# Fitting a nanobody to a Pseudomonas DUF2750 protein

The target is a DUF2750 domain-containing protein from Pseudomonas. The site spans helix, strand and loop residues, mixing acidic side chains with aromatic rings.

Target sequence: MNQKKLSGVAALSDTERAEYFVRKVADFEELWGGFENGWLQLEDKDNKKIIPFWPEEIFVQNYINENKVNASPRRIEISHFLEKWIPGMTKDDVKVLIFPIKESQGVLVTPNELADQLKEELEQYE

Starting nanobody: QVQLQESGGGLVQAGGSLRLSCAASGNTSDLGRMGWYRQAPGKEREFVAAIGPRGRTKYADSVKGRFTISRDNAKNTVYLQMNSLKPEDTAVYYCASFALGYWGQGTQVTVSS

Backbone model:
Amino acid sequence: MNQKKLSGVAALSDTERAEYFVRKVADFEELWGGFENGWLQLEDKDNKKIIPFWPEEIFVQNYINENKVNASPRRIEISHFLEKWIPGMTKDDVKVLIFPIKESQGVLVTPNELADQLKEELEQYE
Amino acid sequence: QVQLQESGGGLVQAGGSLRLSCAASGNTSDLGRMGWYRQAPGKEREFVAAIGPRGRTKYADSVKGRFTISRDNAKNTVYLQMNSLKPEDTAVYYCASFALGYWGQGTQVTVSS
């Protein structure tokens, strides 16, 4: 099952993985980052901070392994993300990278764009 | 593939209580938010309660304070404890996996006055 899941997401486009991310994060009410002595972050060509996130532990673990990053997967609860991370990243002009993998870079969005998508997904069935 | 089976419905007097169960079988690792809808004769299906995989709950206003949803992930079972039942709670109650679109067959709850 996990090997088929990994292979399945590798075949998806960046946009399709972002859609998978939003559905999975809203449905399981959690998302994942890499952590060691601080949260894993990247920079764009203009040295602006980018923080990558994944929908499940297996995907962040796979990213960490493939890129040989000194980090471990760490869970973020969705309410905490929306209430604390989104405002903080917005204030600090930090971008979000949704679901990067070895084969493809993922989708770069603003924190508020991601928050809006997550809120819409959470409300879809109520 | 997931199968959902409700149980625990029946006839109860107003003011009484019932506990519904929804047992999930199959590939249950894909189950996230689960919940209950209900449908009375001649009415549209309405949302009753939802519970996430880590226990976050949400309730329709009409049942807040009277109904409690819970889940036991080890047993892949979701429960709806219904207290202070009223005749207007009479309906077929359906268990659902919201994002995956799986539904149970329904269980009848009838509340007599």

All structures and outcomes here come from computation, not experiment. Numbering is sequential along each chain and follows no antibody scheme. Substitutions are always in the binder, and each mutant is built on the running best, initially the starting nanobody.

## 1. D30P, R33Q, P53L

In CDR1, D30 grazes the target, while R33 hydrogen-bonds to target D27 and L122. In CDR2, P53 rests on target F28. Is this mutant predicted to bind more strongly, more weakly or the same?

More weakly, so it is dropped. It has no reliable modelled placement, and no single substitution can be blamed.

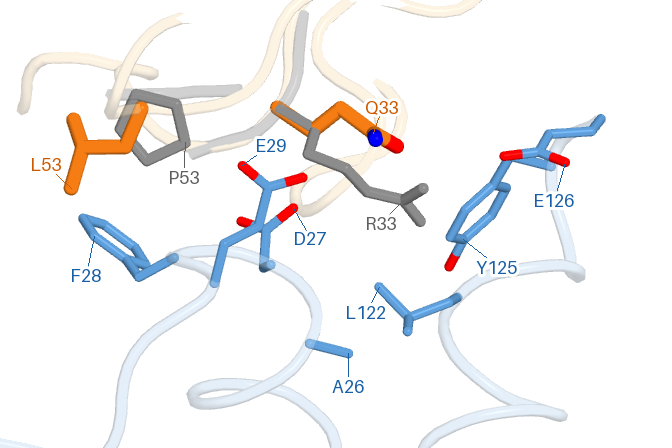
R33Q and P53L overlaid on the earlier pose near target D27, F28 and L122, with old side chains gray, new ones orange and target residues blue. Each close-up shows one of several predicted models, with close polar atoms joined by dashes; the discussion ignores those that don't recur across predictions.

## 2. R33Y, A99L

Binder R33 and CDR3's A99 both lie against target D27. Would these replacements be worth keeping?

No, predicted binding declines and the docking becomes uncertain. Losing a positive charge and adding hydrophobic bulk may suit this acidic patch poorly.

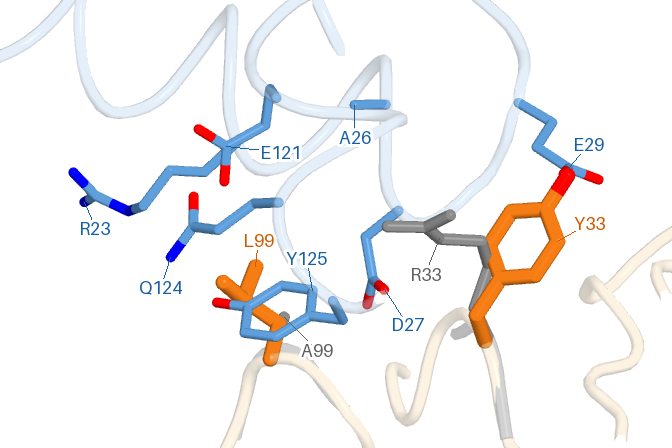
R33Y and A99L overlaid on the earlier pose near target D27, E29 and Y125.

## 3. G52D, P53S

Binder G52 brushes target E29, beside the contact between binder P53 and target F28. What does this pair do to binding?

It is predicted to weaken it, leaving no dependable pose. The new aspartate might repel target E29.

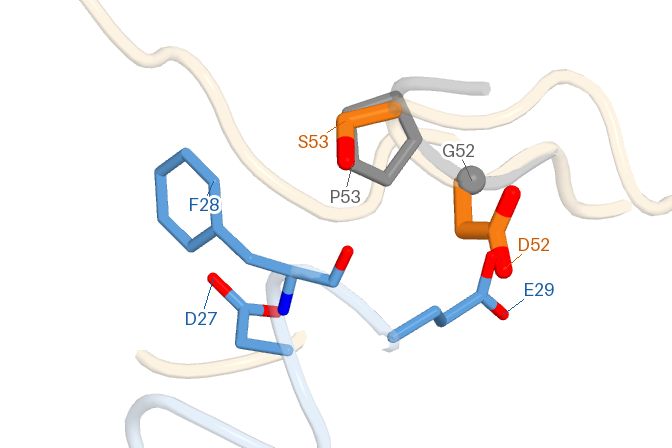
G52D and P53S overlaid on the earlier pose near target F28 and E29.

## 4. K58D

In CDR2, K58 forms a salt bridge with target E126. Is aspartate here affinity-enhancing, affinity-reducing or neutral?

Affinity-reducing, by prediction. The new contacts are unresolved, but reversing the charge probably turns attraction into repulsion.

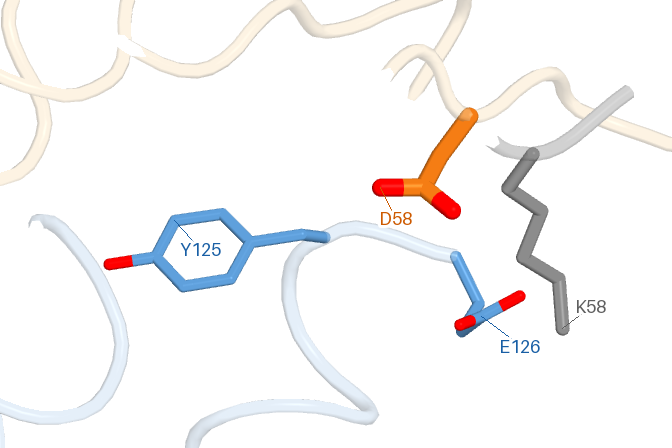
K58D beside target Y125 and E126.

## 5. N27A, P53A

Binder N27 has no consistent target contact, and P53 meets target F28. True or false: this mutant and the running best bind about equally?

False; the mutant is expected to bind worse and finds no clear placement. Alanine may cover target F28 less well than proline.

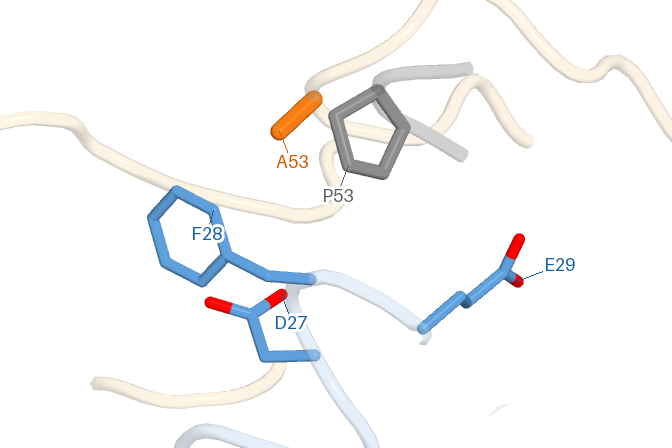
P53A beside target D27, F28 and E29.

## 6. G32F, R33G, F98G

The backbones of binder G32 and R33 hydrogen-bond to target D27, and CDR3's F98 leans on target Y125. Could you order this mutant and expect to retain binding?

No, predicted binding drops, with no trustworthy pose. The new glycines remove packing surfaces, and phenylalanine may crowd the bonded backbone.

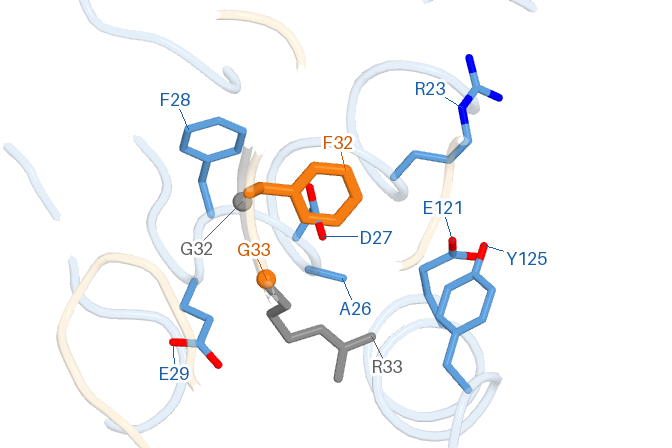
G32F and R33G overlaid on the earlier pose near target D27, F28 and E29.

## 7. L31G, G32L

Binder L31 skims target F28, next to the backbone bond from G32 to target D27. Stronger binder, weaker binder or no change?

Weaker, as computed, and its position is uncertain. Position 32 may have little room for a side chain, though this pair cannot prove it.

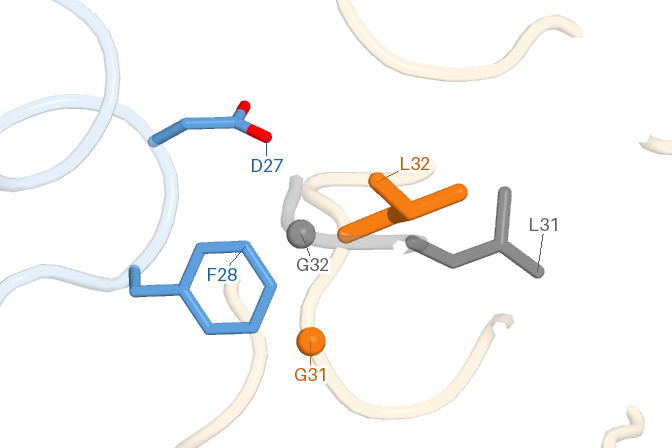
L31G and G32L overlaid on the earlier pose near target D27 and F28.

## 8. D30Y, P53A, A99I

Binder D30 lightly touches target K24, D27 and F28; P53 sits against target F28, and A99 against target D27. Would you keep this combination?

No, modelled binding declines. Without a settled pose, the contacts cannot explain why.

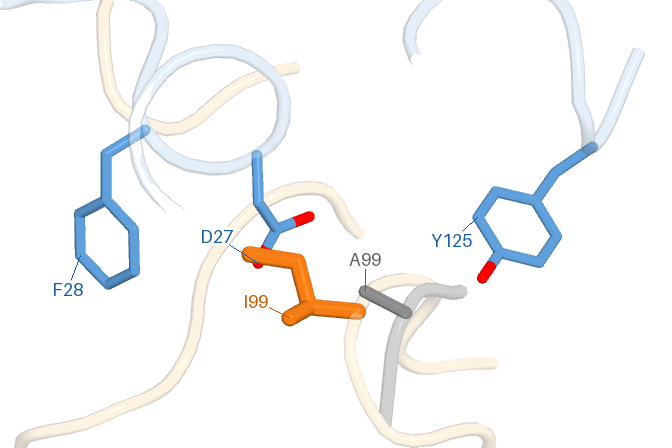
A99I overlaid on the earlier pose near target D27, F28 and Y125.

## 9. D30E, G32D, R54K

Binder D30 is peripheral, G32 bonds to target D27, and CDR2's R54 forms a salt bridge with target E30. How does binding respond?

It is predicted to weaken, with no convincing docking. Aspartate at 32 may repel target D27, or lysine may reproduce arginine's bridge poorly.

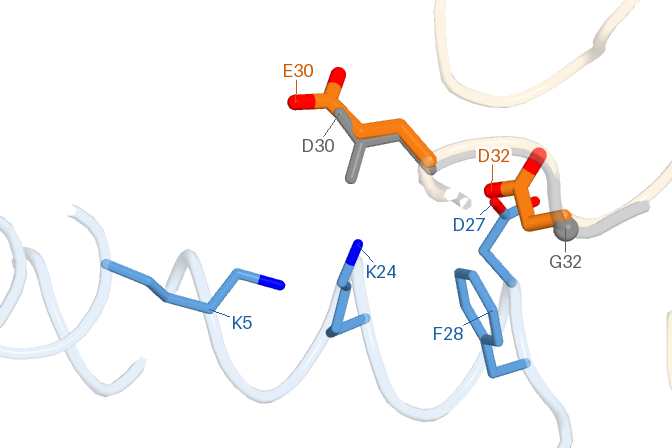
D30E and G32D overlaid on the earlier pose near target K24, D27 and F28.

## 10. D30E

Binder D30, grazing target K24, D27 and F28, now changes alone. Does this enhance affinity, reduce it or leave it be?

It enhances predicted affinity, and D30E joins the running best. The glutamate only brushes target D27 and F28, so contacts do not explain the gain. Mutant 9's loss now points toward G32D, R54K or both.

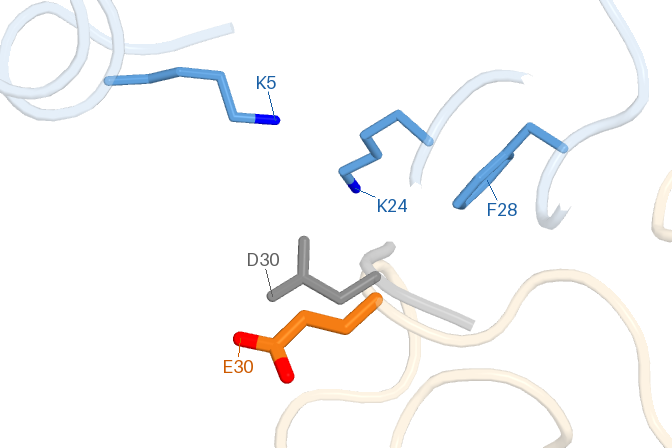
D30E near target K5, K24 and F28.

## 11. S29D, P53R

CDR1's S29 just reaches target F28, while binder P53 presses against it. Is it true that this mutant binds about as well as the running best?

No, it is predicted to bind better, and both substitutions carry forward. Each keeps its predecessor's contact with target F28. Binder R33 and A99 gain packing against target Y125, and F98 against target Q124, while R33 loses its packing on target D27 and E29 and its bond to L122. The interface may be resettling toward target Y125, but neither substitution can be credited alone.

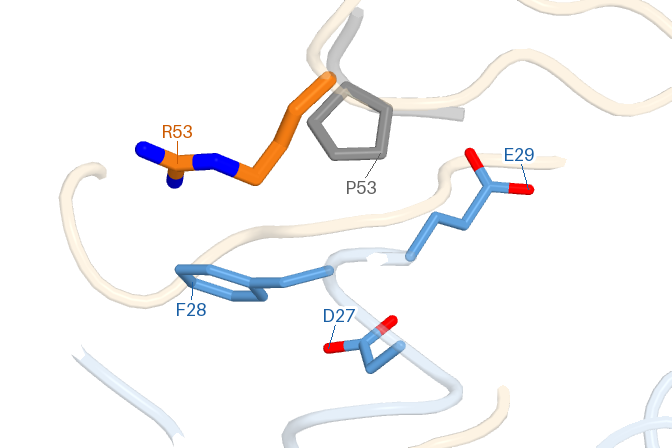
P53R beside target D27, F28 and E29.

## 12. A99F

Binder A99 now nestles against target D27 and Y125. Could you order the phenylalanine mutant and expect to retain binding?

No, predicted binding drops sharply. The ring lies against target R23, K24 and D27 and loses touch with Y125, suggesting that it does not fit where alanine sits.

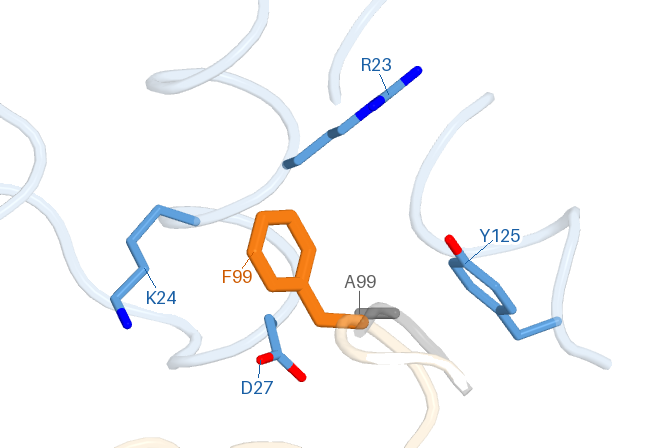
A99F among target R23, K24, D27 and Y125.

## 13. A99S

Serine adds a hydroxyl to the same alanine between target D27 and Y125. Stronger, weaker or unchanged?

Much weaker, in the prediction. Serine keeps both contacts and hydrogen-bonds to target D27, while binder F98 loses target Q124. The new bond may not repay the cost of stripping water from these polar groups.

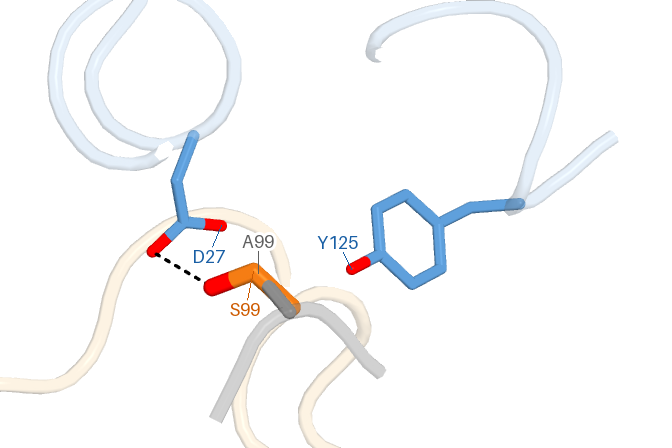
A99S beside target D27 and Y125.

## 14. L31F, R33G, R54Y

Binder L31 grazes target F28, R33 engages target D27 and Y125, and R54 pairs with target E30. Are these substitutions worth adopting?

No, computed binding falls steeply and no reliable pose emerges. Removing two arginines plausibly costs attraction to this acidic site.

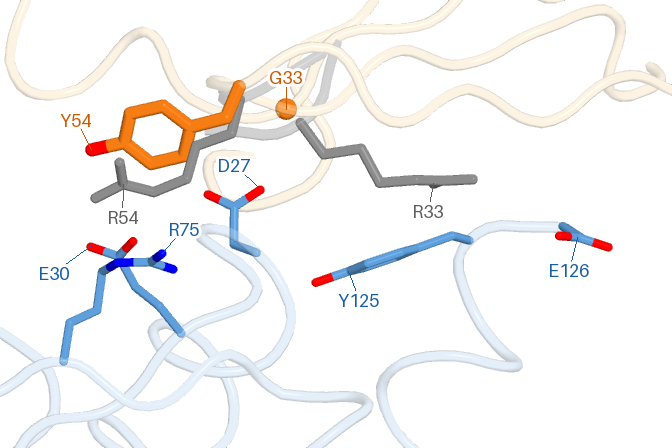
R33G and R54Y overlaid on the earlier pose near target D27, E30, R75 and Y125.

## 15. K58N, A99H

Binder K58 bridges to target E126, and A99 touches target D27 and Y125. What does this pair do to binding?

It greatly weakens predicted binding and is set aside. The lost salt bridge or crowding around histidine could contribute, but the placement is too uncertain to tell.

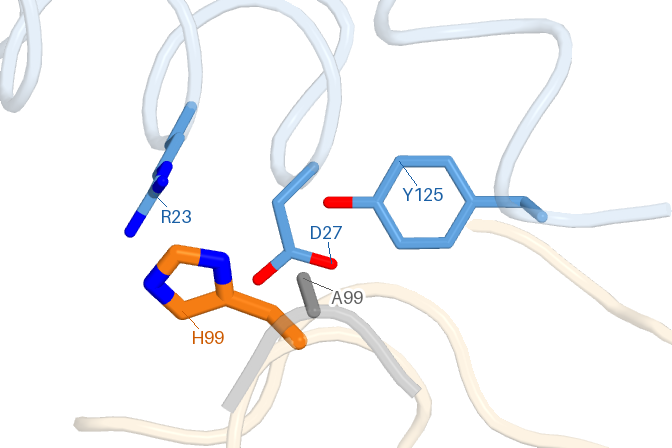
A99H near target R23, D27 and Y125.

## 16. K58N, F98I, A99H

The same pair comes with a substitution at binder F98, which lies against target Q124 and Y125. Is the trio affinity-enhancing, affinity-reducing or neutral?

Affinity-enhancing, as modelled, and it becomes the running best. Binder H99 fits against target A26, D27, E121 and Y125 and hydrogen-bonds to E121. Binder I98 keeps target Y125, although R33 loses it. Target E126 gains a hydrogen bond from binder N58 and packing from binder A50.

Only F98I separates this mutant from the previous one, so it makes the difference in this background. The smaller isoleucine may give histidine room to settle.

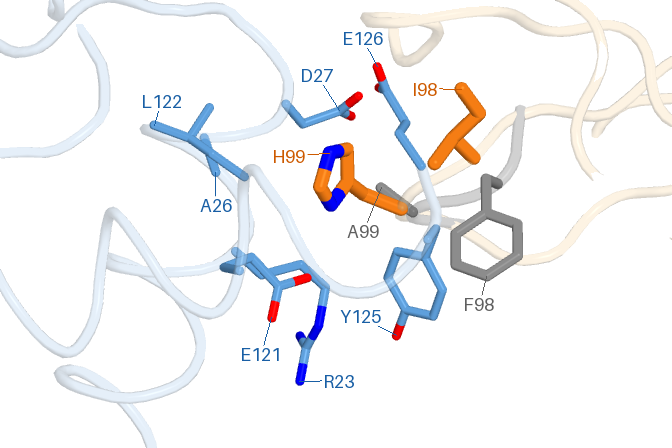
F98I and A99H among target A26, D27, E121 and Y125.

## 17. R53P, H99A

Binder R53, on target F28, and H99, bonded to target E121, revert to their starting residues. True or false: binding stays about equal?

False; it is predicted to be far worse, so the running best stands. Proline still meets target F28, but alanine loses target A26 and E121. Binder A50's packing and N58's bond to target E126 also disappear, while R33 regains target Y125 and I98 reaches target Q124. Losing histidine's contacts is a likely cause, though the reversions are not tested separately.

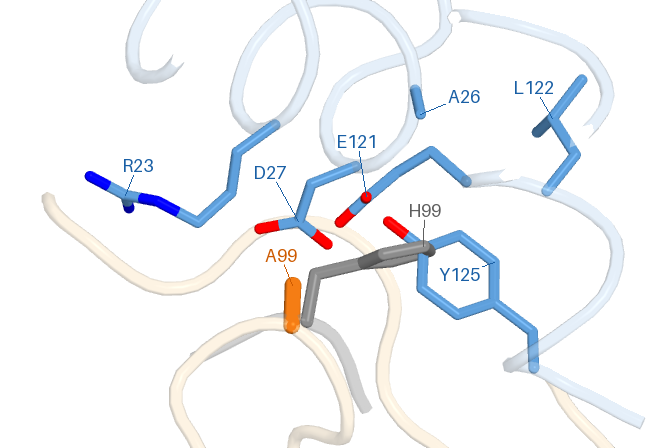
H99A among target A26, D27, E121 and Y125.

## What this target wants from a binder

The overall best is mutant 16, carrying S29D, D30E, P53R, K58N, F98I and A99H. It is predicted to bind far better than the start, with a confidently modelled interface.

Final sequence: QVQLQESGGGLVQAGGSLRLSCAASGNTDELGRMGWYRQAPGKEREFVAAIGRRGRTNYADSVKGRFTISRDNAKNTVYLQMNSLKPEDTAVYYCASIHLGYWGQGTQVTVSS

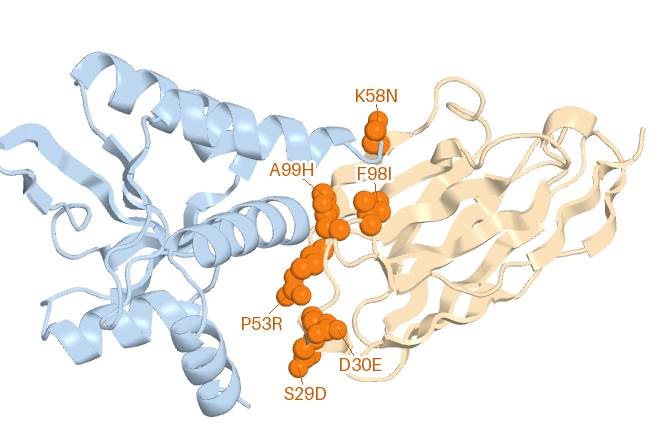
The final complex, with the target pale blue, the binder pale orange and side chains that differ from the start as orange spheres.

The predictions favor positive charges and hydrogen-bond donors facing the target's acids. Binder R33 holds target D27 through its backbone and forms salt bridges with target E29 and E126. Binder R54 pairs with target E30, R56 with target E29, and N58 hydrogen-bonds to target E126.

They also favor covering the aromatic rings, with binder R53 on target F28 and binder I98 and H99, chosen together, on target Y125, where histidine also reaches target E121. The framework helps: Y37 bonds to the backbone of target Y125, and F47 and A50 lie against target E126. Acidic side chains are accommodated at the binder's peripheral positions 29 and 30.

The predictions disfavor aspartate at binder position 58 and, beside F98, phenylalanine or serine at 99. Every mutant replacing binder G32, R33 or R54 also fares worse, always with other substitutions present, so keeping those residues is the cautious choice.